The target is the transcriptional regulator MraZ from a Betaproteobacteria bacterium.

Target sequence: MFEGAAALTLDDKGRLSMPARHRETLATQYEGRITLTRHPDRCLVIYPRPVWEAKRAELAQMPFEAREWVRIIVGSARSLELDSAGRVLVPAELRTVAGLERDVVLIGLENRLELWDAATRAEHEKAALEAGVPDAFKRFIF

Starting minibinder sequence: SIAYEQLRELRPEVERWVRRAQRERRRAGGGRLRRRVRRELEAERARLVYQGMRLLMDPDSSVPDPAEYLRRLREVFRLMRLANQ

Structure prediction before any mutation:
Amino acid sequence: MFEGAAALTLDDKGRLSMPARHRETLATQYEGRITLTRHPDRCLVIYPRPVWEAKRAELAQMPFEAREWVRIIVGSARSLELDSAGRVLVPAELRTVAGLERDVVLIGLENRLELWDAATRAEHEKAALEAGVPDAFKRFIF
Amino acid sequence: SIAYEQLRELRPEVERWVRRAQRERRRAGGGRLRRRVRRELEAERARLVYQGMRLLMDPDSSVPDPAEYLRRLREVFRLMRLANQ
Repeated sequence: MFEGAAALTLDDKGRLSMPARHRETLATQYEGRITLTRHPDRCLVIYPRPVWEAKRAELAQMPFEAREWVRIIVGSARSLELDSAGRVLVPAELRTVAGLERDVVLIGLENRLELWDAATRAEHEKAALEAGVPDAFKRFIF
Repeated sequence: SIAYEQLRELRPEVERWVRRAQRERRRAGGGRLRRRVRRELEAERARLVYQGMRLLMDPDSSVPDPAEYLRRLREVFRLMRLANQ
């Protein structure tokens, strides 16, 4: 289970140092094996590989009208492994499509992580807070 | 979940658009939909596809019945295809 947000930096080669808590989970439960791909909201998603495999199967069942989005998401997927120092190289093409620069935010979302450009994430949060809590969301107990 | 609730609320709206498009096509003797109606239907299709992709990738991928969600989505697209013929 992945929880919490972390402000991080990519190094000059585009490597992300996975926070120790997440690194431990990935190493002990998933052999350090992950898949990165793009998200419709212009961030990257990091799945443990088995979680990605299940998600890919769900994506394959989407109607024909969604075929271009399925190609984008599945076709951008990259299978990677954490190195011995707990780092992963984010491929340059994925950094470009997500607009990643040096400053990034890694967000734990239970079964996956999201990797955002820090400025982009800040804009999304500001917009969401200004719009208020959606009615559907008010049905959940916080 | 939140995403499932949002999709459920969108389906009747799309069905109204589909029924409207079918009525207009019948009035025109089976001819082409008016450009504005076609553009609106295509925009709704694009929005539904986008929302469906978000539902599968976001935290609420625990949609209570993913198979039912996919069945509903396929039915909506089937109706949209019929209306756009």

All structures and outcomes here are computed, not measured, with each design judged at its predicted binding interface.

## Mutant 1: R54->K/M57->T

R54->K/M57->T scores below the parent sequence, which is the starting design. In the binder's second helix, it keeps one positive charge and trades a flexible methionine for a short, β-branched threonine. Neither design docks in a reliable position, so contacts cannot explain the difference.

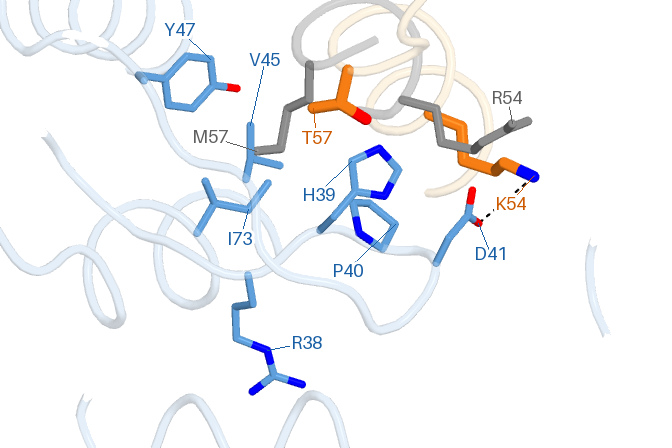
R54->K/M57->T near target residues including H39, P40, D41 and Y47, with old side chains in gray, new ones in orange and the target's residues in blue. Each close-up shows one of several predicted models, with close polar atoms joined by dashes; the description keeps to bonds found in a majority of the models.

## Mutant 2: M53->L/M57->E

With M53->L/M57->E, the design ranks lower. Leucine keeps position 53 of the second helix hydrophobic, while glutamate brings a charge to position 57. The binding mode is still uncertain, and the two effects cannot be separated.

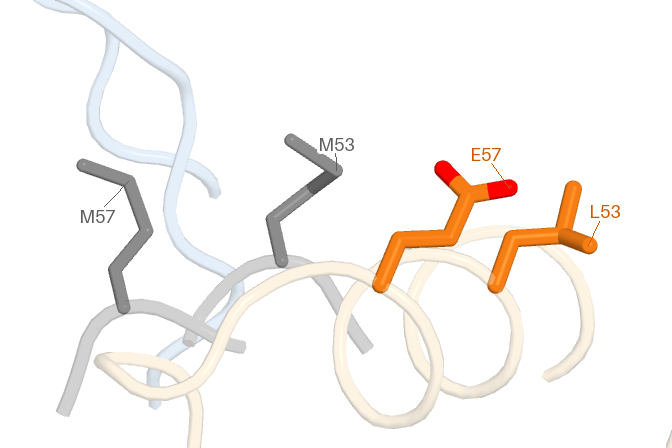
M53->L/M57->E, with the old binder laid onto the new pose and no target residue close enough to draw.

## Mutant 3: M57->L

M57->L alone makes the modelled interaction weaker. Leucine is hydrophobic too, but shorter and branched, so methionine's reach or flexibility may matter. Without a dependable pose, that remains a guess.

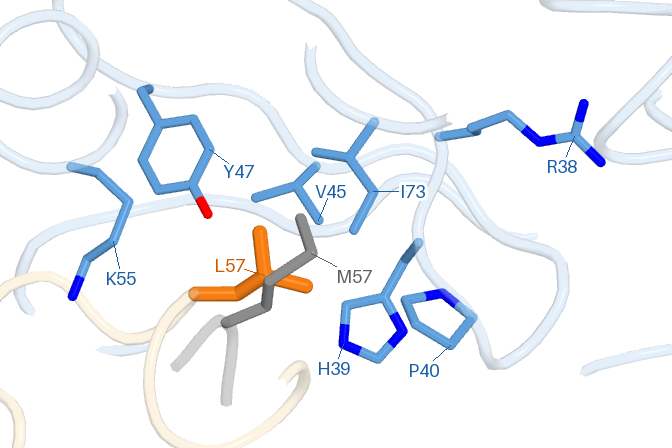
M57->L near target residues including P40, V45, Y47 and I73.

## Mutant 4: R45->A

R45->A ranks below the parent sequence. It removes a long, positive side chain from the second helix. Alanine generally suits helices, but that brings no net gain here, and the uncertain docking leaves the cause open.

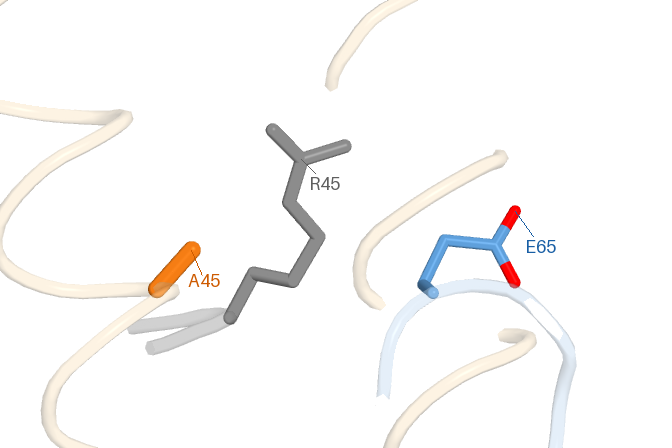
R45->A near the target's E65.

## Mutant 5: L73->H/F77->Y

The score falls with L73->H/F77->Y. Both substitutions add polar groups to hydrophobic positions a turn apart in the binder's third helix. Such groups are costly to bury without partners, though no trustworthy pose shows whether that happens.

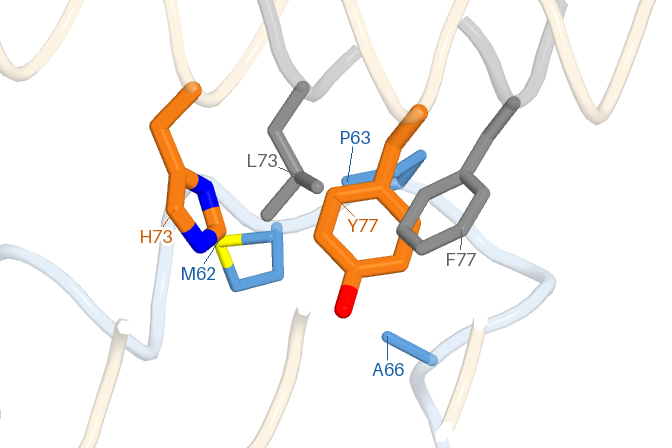
L73->H/F77->Y near the target's M62, P63 and A66, with the old binder laid onto the new pose.

## Mutant 6: R45->K/V49->R

For R45->K/V49->R, the modelled interaction gets weaker. The second helix keeps its charge at position 45 and gains another in place of a small hydrophobic residue. The complex remains too uncertain to suggest a reason.

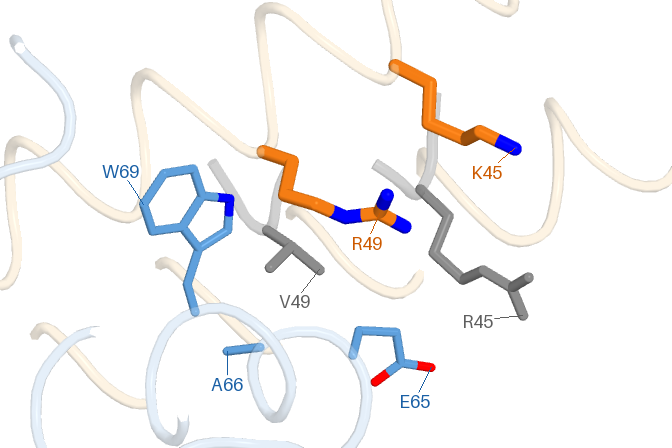
R45->K/V49->R near the target's E65, A66 and W69.

## Mutant 7: D58->E/F77->E

D58->E/F77->E scores below the parent sequence. It lengthens an acidic side chain at the end of the second helix and swaps an aromatic ring in the third for a charge. The latter is chemically more drastic, but with no settled pose, neither can be singled out.

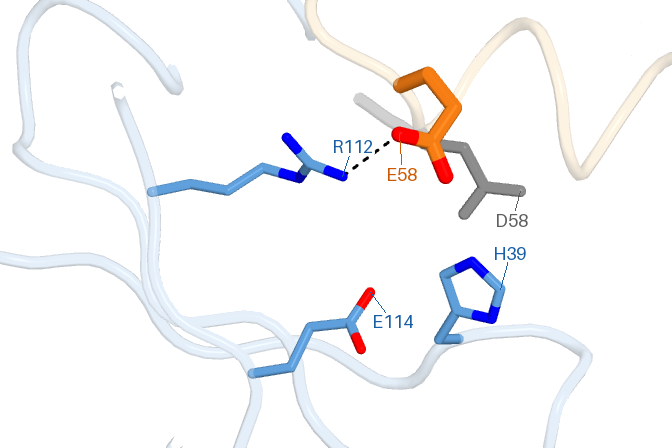
D58->E near the target's H39, R112 and E114.

## Mutant 8: R45->Y/L56->Y

Introducing R45->Y/L56->Y lowers the ranking. Two tyrosines give the second helix more aromatic surface, which generally helps only where a complementary surface can receive it. The binder still finds no reliable placement.

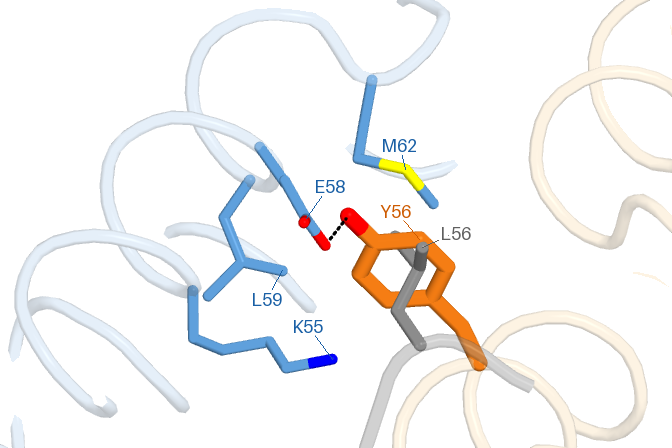
L56->Y near the target's K55, E58, L59 and M62.

## Mutant 9: Y50->W/G52->K

Y50->W/G52->K ranks lower than the parent sequence. Both substitutions add bulk to the second helix, through a larger ring and a charged chain where glycine has none. Docking stays uncertain, and the starting design remains the parent sequence.

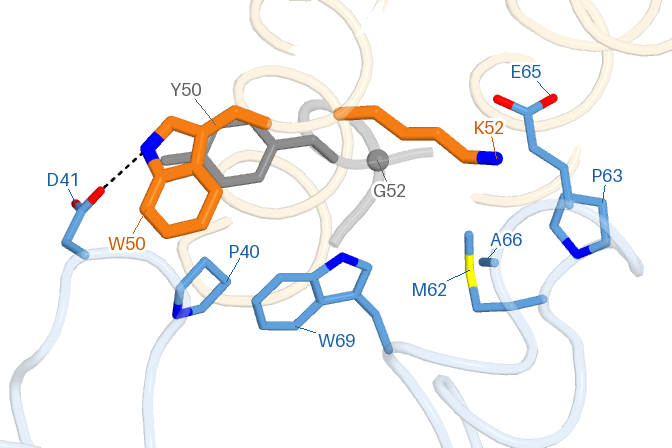
Y50->W/G52->K near target residues including P40, D41, M62 and W69.

## Mutant 10: I2->A

I2->A scores far above the parent sequence and replaces it. The binder now has a credible pose, yet A2, at the start of its first helix, makes no lasting contact with the target. Contacts at this position do not explain the gain, which may be an indirect effect on the predicted fold or docking.

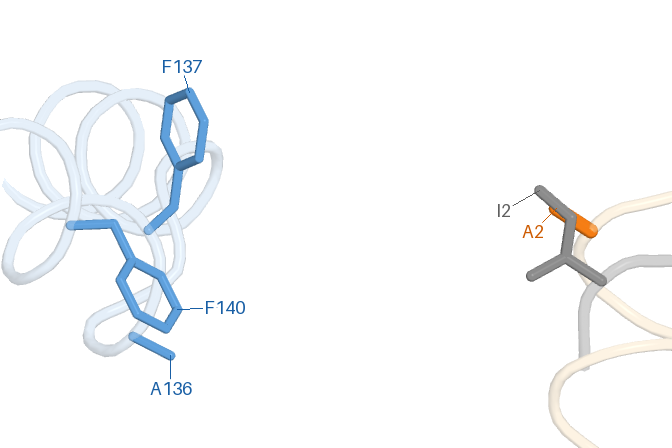
I2->A near the target's A136, F137 and F140.

## Mutant 11: L56->E/M57->L

With L56->E/M57->L, the modelled interaction gets much weaker. In the parent sequence, binder L56 rests against the target's L59 and M62 and forms a backbone hydrogen bond with its K55. Binder M57 nestles against target P40, Y47 and I73.

The mutant loses its reliable pose. A charge at position 56 probably suits these hydrophobic neighbors poorly, and leucine may fit less well than methionine, but their shares of the loss are unknown.

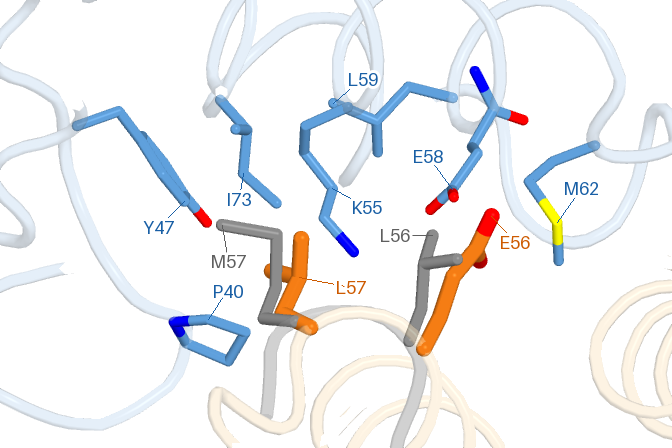
L56->E/M57->L laid onto the earlier design's pose, near target residues including Y47, L59, M62 and I73.

## Mutant 12: F77->A

F77->A ranks far lower. The phenylalanine ring extends from the binder's third helix to cover the target's M62, P63, E65 and A66. Alanine's methyl group cannot span that surface, and the docking becomes uncertain. This single substitution suggests that F77 is an anchor.

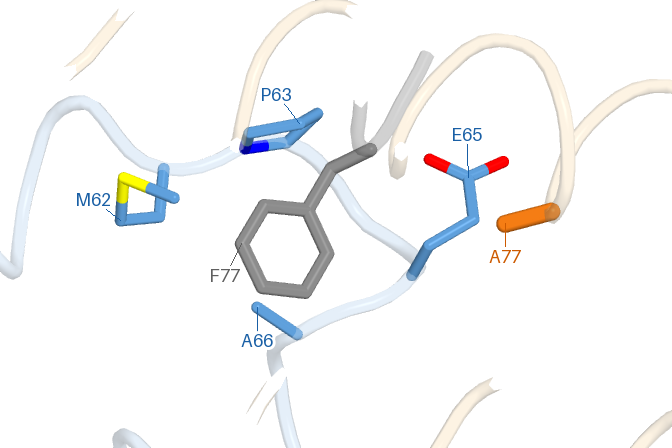
F77->A laid onto the earlier design's pose, near the target's M62, P63, E65 and A66.

## Mutant 13: D58->F/R81->Q

D58->F/R81->Q scores far below the parent sequence. Binder D58 hydrogen-bonds to target H39, although it lies near the target's acidic D41 and E114. Phenylalanine gives up that bond and instead packs against target H39, V45 and R112.

In the third helix, Q81 still touches target E65, but a hydrogen bond replaces arginine's salt bridge. Binder R8 also comes near the target's like-charged R139. The new packing apparently fails to repay these costs, though neither substitution is isolated.

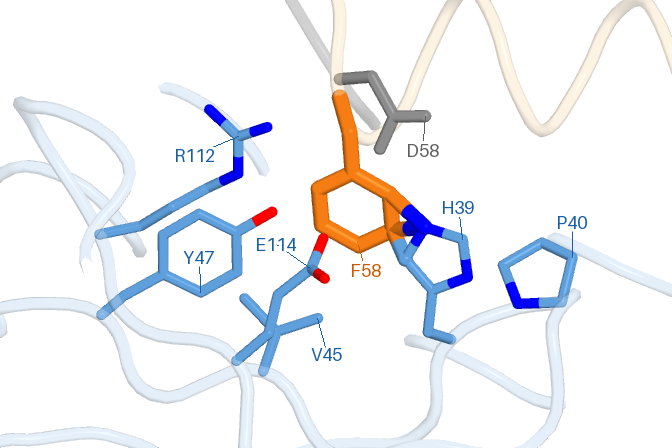
D58->F near target residues including H39, V45, R112 and E114.

## Mutant 14: D58->Y

On its own, D58->Y makes the modelled interaction weaker. Tyrosine loses aspartate's hydrogen bond to target H39 and only grazes target R112, while binder M57 loses its packing against target Y47. Removing a negative charge near other acids looks attractive, but the compact aspartate seems to fit better than a ring.

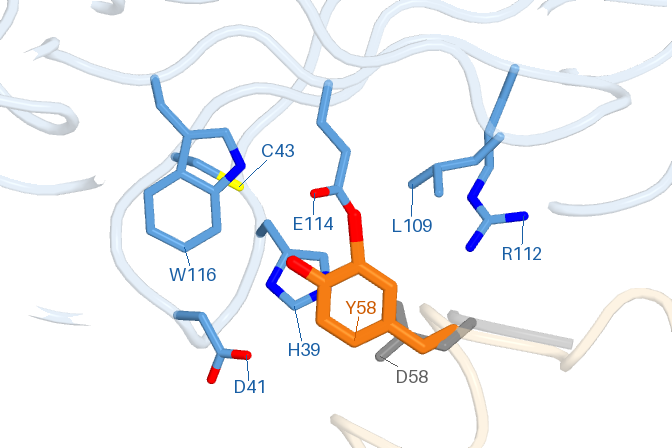
D58->Y near target residues including H39, D41, R112 and E114.

## Mutant 15: D60->P/N84->D

D60->P/N84->D ranks higher and becomes the parent sequence. Position 60 lies in the loop after the binder's second helix, and position 84 near the end of the third. Neither holds a stable target contact before or after, and binder R74 loses a hydrogen bond to target Q61.

The contacts therefore leave the gain unexplained. Proline might stiffen the loop usefully, but either substitution could be responsible.

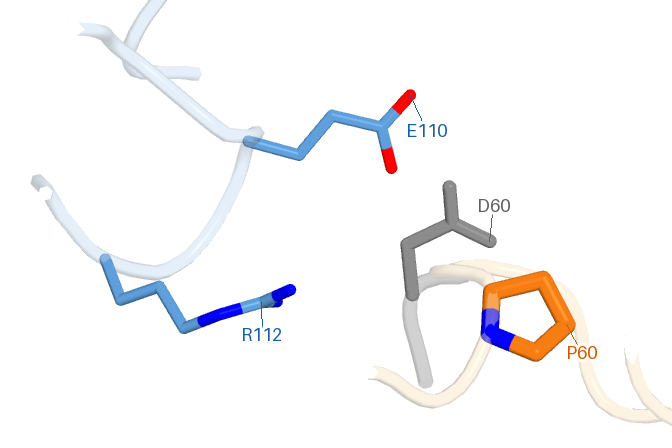
D60->P near the target's E110 and R112.

## Mutant 16: A2->I/P59->A

A2->I/P59->A makes the modelled interaction stronger, and both substitutions are carried forward. Position 2 returns to isoleucine, still without a lasting target contact, so alanine there is not essential in this background.

In the binder's loop, P59 only brushes the target's K55 and R112, whereas A59 forms backbone hydrogen bonds with target K55 and N111. Replacing proline frees a backbone NH and relaxes the chain, which may let the loop settle against the target.

Nearby, binder R54 gains packing against target P40, binder L56 against target E58, and binder M57 gains a backbone hydrogen bond to target Y47. Packing is lost between binder M57 and target K55, and between binder D58 and target H39. These shifts point toward the loop, although P59->A is not tested alone.

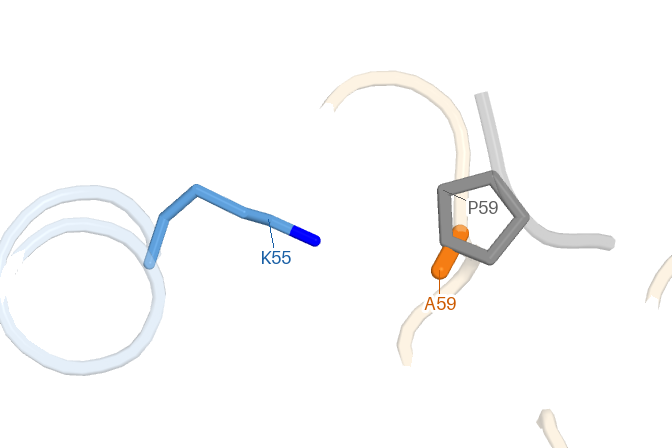
P59->A near the target's K55.

## Mutant 17: D58->F

With D58->F, the design ranks far lower. In this parent sequence, D58 hydrogen-bonds to target H39 and also forms a salt bridge, packing and a backbone hydrogen bond with target R112. Phenylalanine keeps only the backbone bond.

The gains just seen at binder R54, L56 and M57 vanish too. New packing of binder M57 against target H39 and a hydrogen bond from binder S61 to target E110 evidently fall short. Aspartate's polar contacts appear to help position this whole stretch.

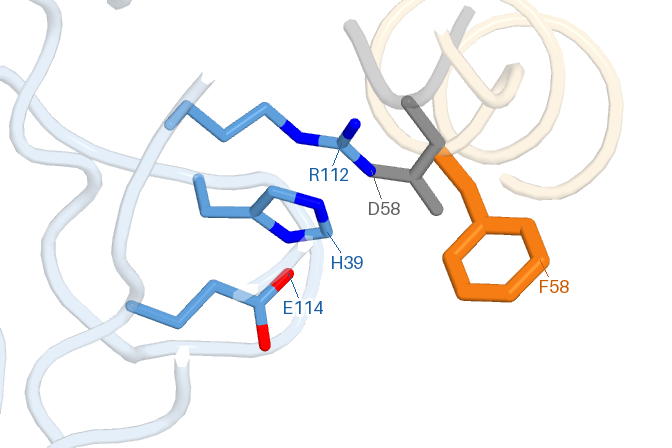
D58->F near the target's H39, R112 and E114.

## Mutant 18: R81->F

The modelled interaction gets weaker with R81->F. Phenylalanine still lies against target E65 and makes a backbone hydrogen bond to it, but cannot keep arginine's salt bridge. Binder M57 also loses contact with target L59. As with glutamine earlier, touching this glutamate seems less useful than pairing with its charge.

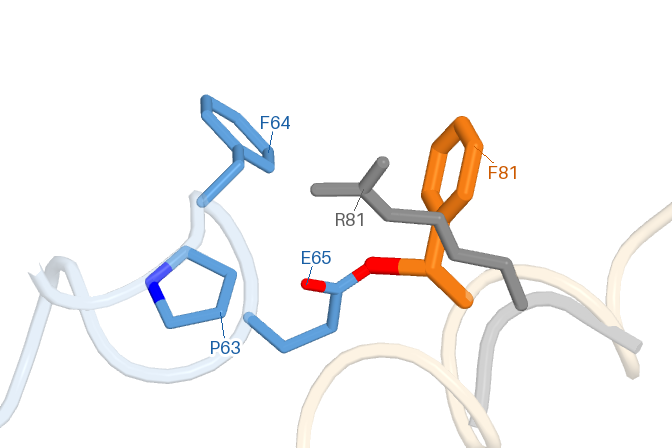
R81->F near the target's P63, F64 and E65.

## Mutant 19: Y50->V/P60->M

Y50->V/P60->M scores below the parent sequence. Binder Y50 packs against target P40 and hydrogen-bonds to target D41, while the shorter valine loses both and touches target W69 instead. In the loop, P60 rests against target E110, whereas methionine meets target E58.

Binder M57 and D58 gain packing against target H39, and binder S61 gains a hydrogen bond to target R112. However, binder L56 loses target E58, and binder M57 loses both target L59 and its backbone bond to target Y47. Either the missing tyrosine or the loosened loop could underlie the decline.

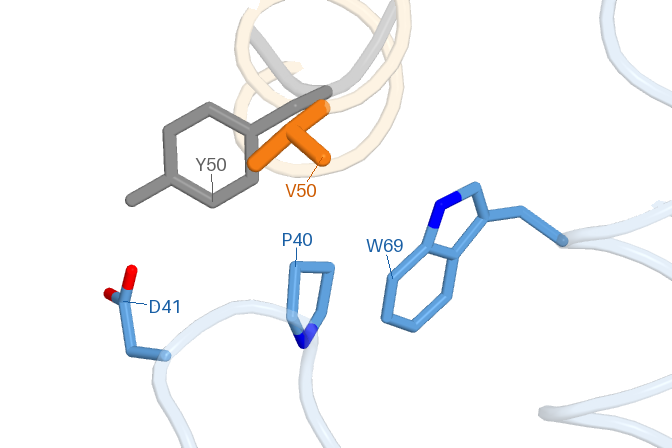
Y50->V near the target's P40, D41 and W69.

## The resulting design and what the target favors

Mutant 16 is the best overall. It carries P59->A/D60->P/N84->D relative to the starting design, scores far above it and has a confidently predicted interface.

Final sequence: SIAYEQLRELRPEVERWVRRAQRERRRAGGGRLRRRVRRELEAERARLVYQGMRLLMDAPSSVPDPAEYLRRLREVFRLMRLADQ

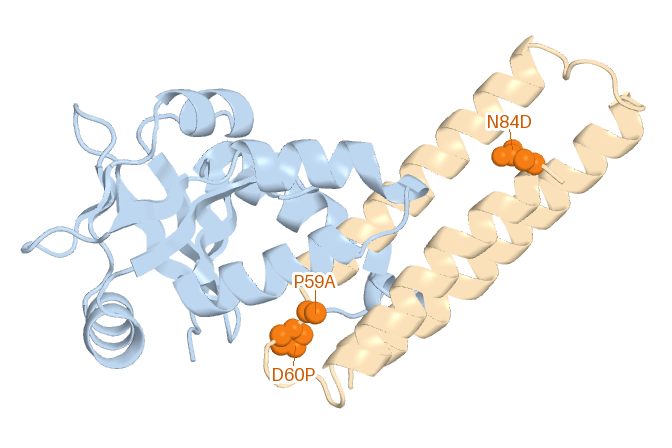
The whole final complex, with the target in pale blue, the binder in pale orange and side chains that differ from the start as orange spheres.

The predictions favor a hydrophobic center built from the binder's second and third helices. A large nonpolar side chain at binder position 77, here phenylalanine, covers the target's M62, P63 and A66. Leucine at binder position 56 meets target L59 and M62, and a flexible methionine at 57 reaches target P40, Y47, L59 and I73. Binder M53 against target W69 and binder L73 against target M62 extend this surface, though neither is tested alone.

Around that center, the models favor matched polar groups: aspartate at binder position 58 for target H39 and R112, and arginine at 81 for target E65. Binder Y50 and R54 pair with target D41, with less direct evidence of their importance. The binder's loop does best with alanine at 59 and proline at 60, each introduced alongside another substitution, and the loop hydrogen-bonds to target K55, E110 and N111.

The clearest things to avoid, by these predictions, are shrinking binder F77 to alanine, putting an aromatic ring at 58 and removing the positive charge at 81. Charged replacements at 56, 57 or 77 also fare poorly, though they appear only in double mutants.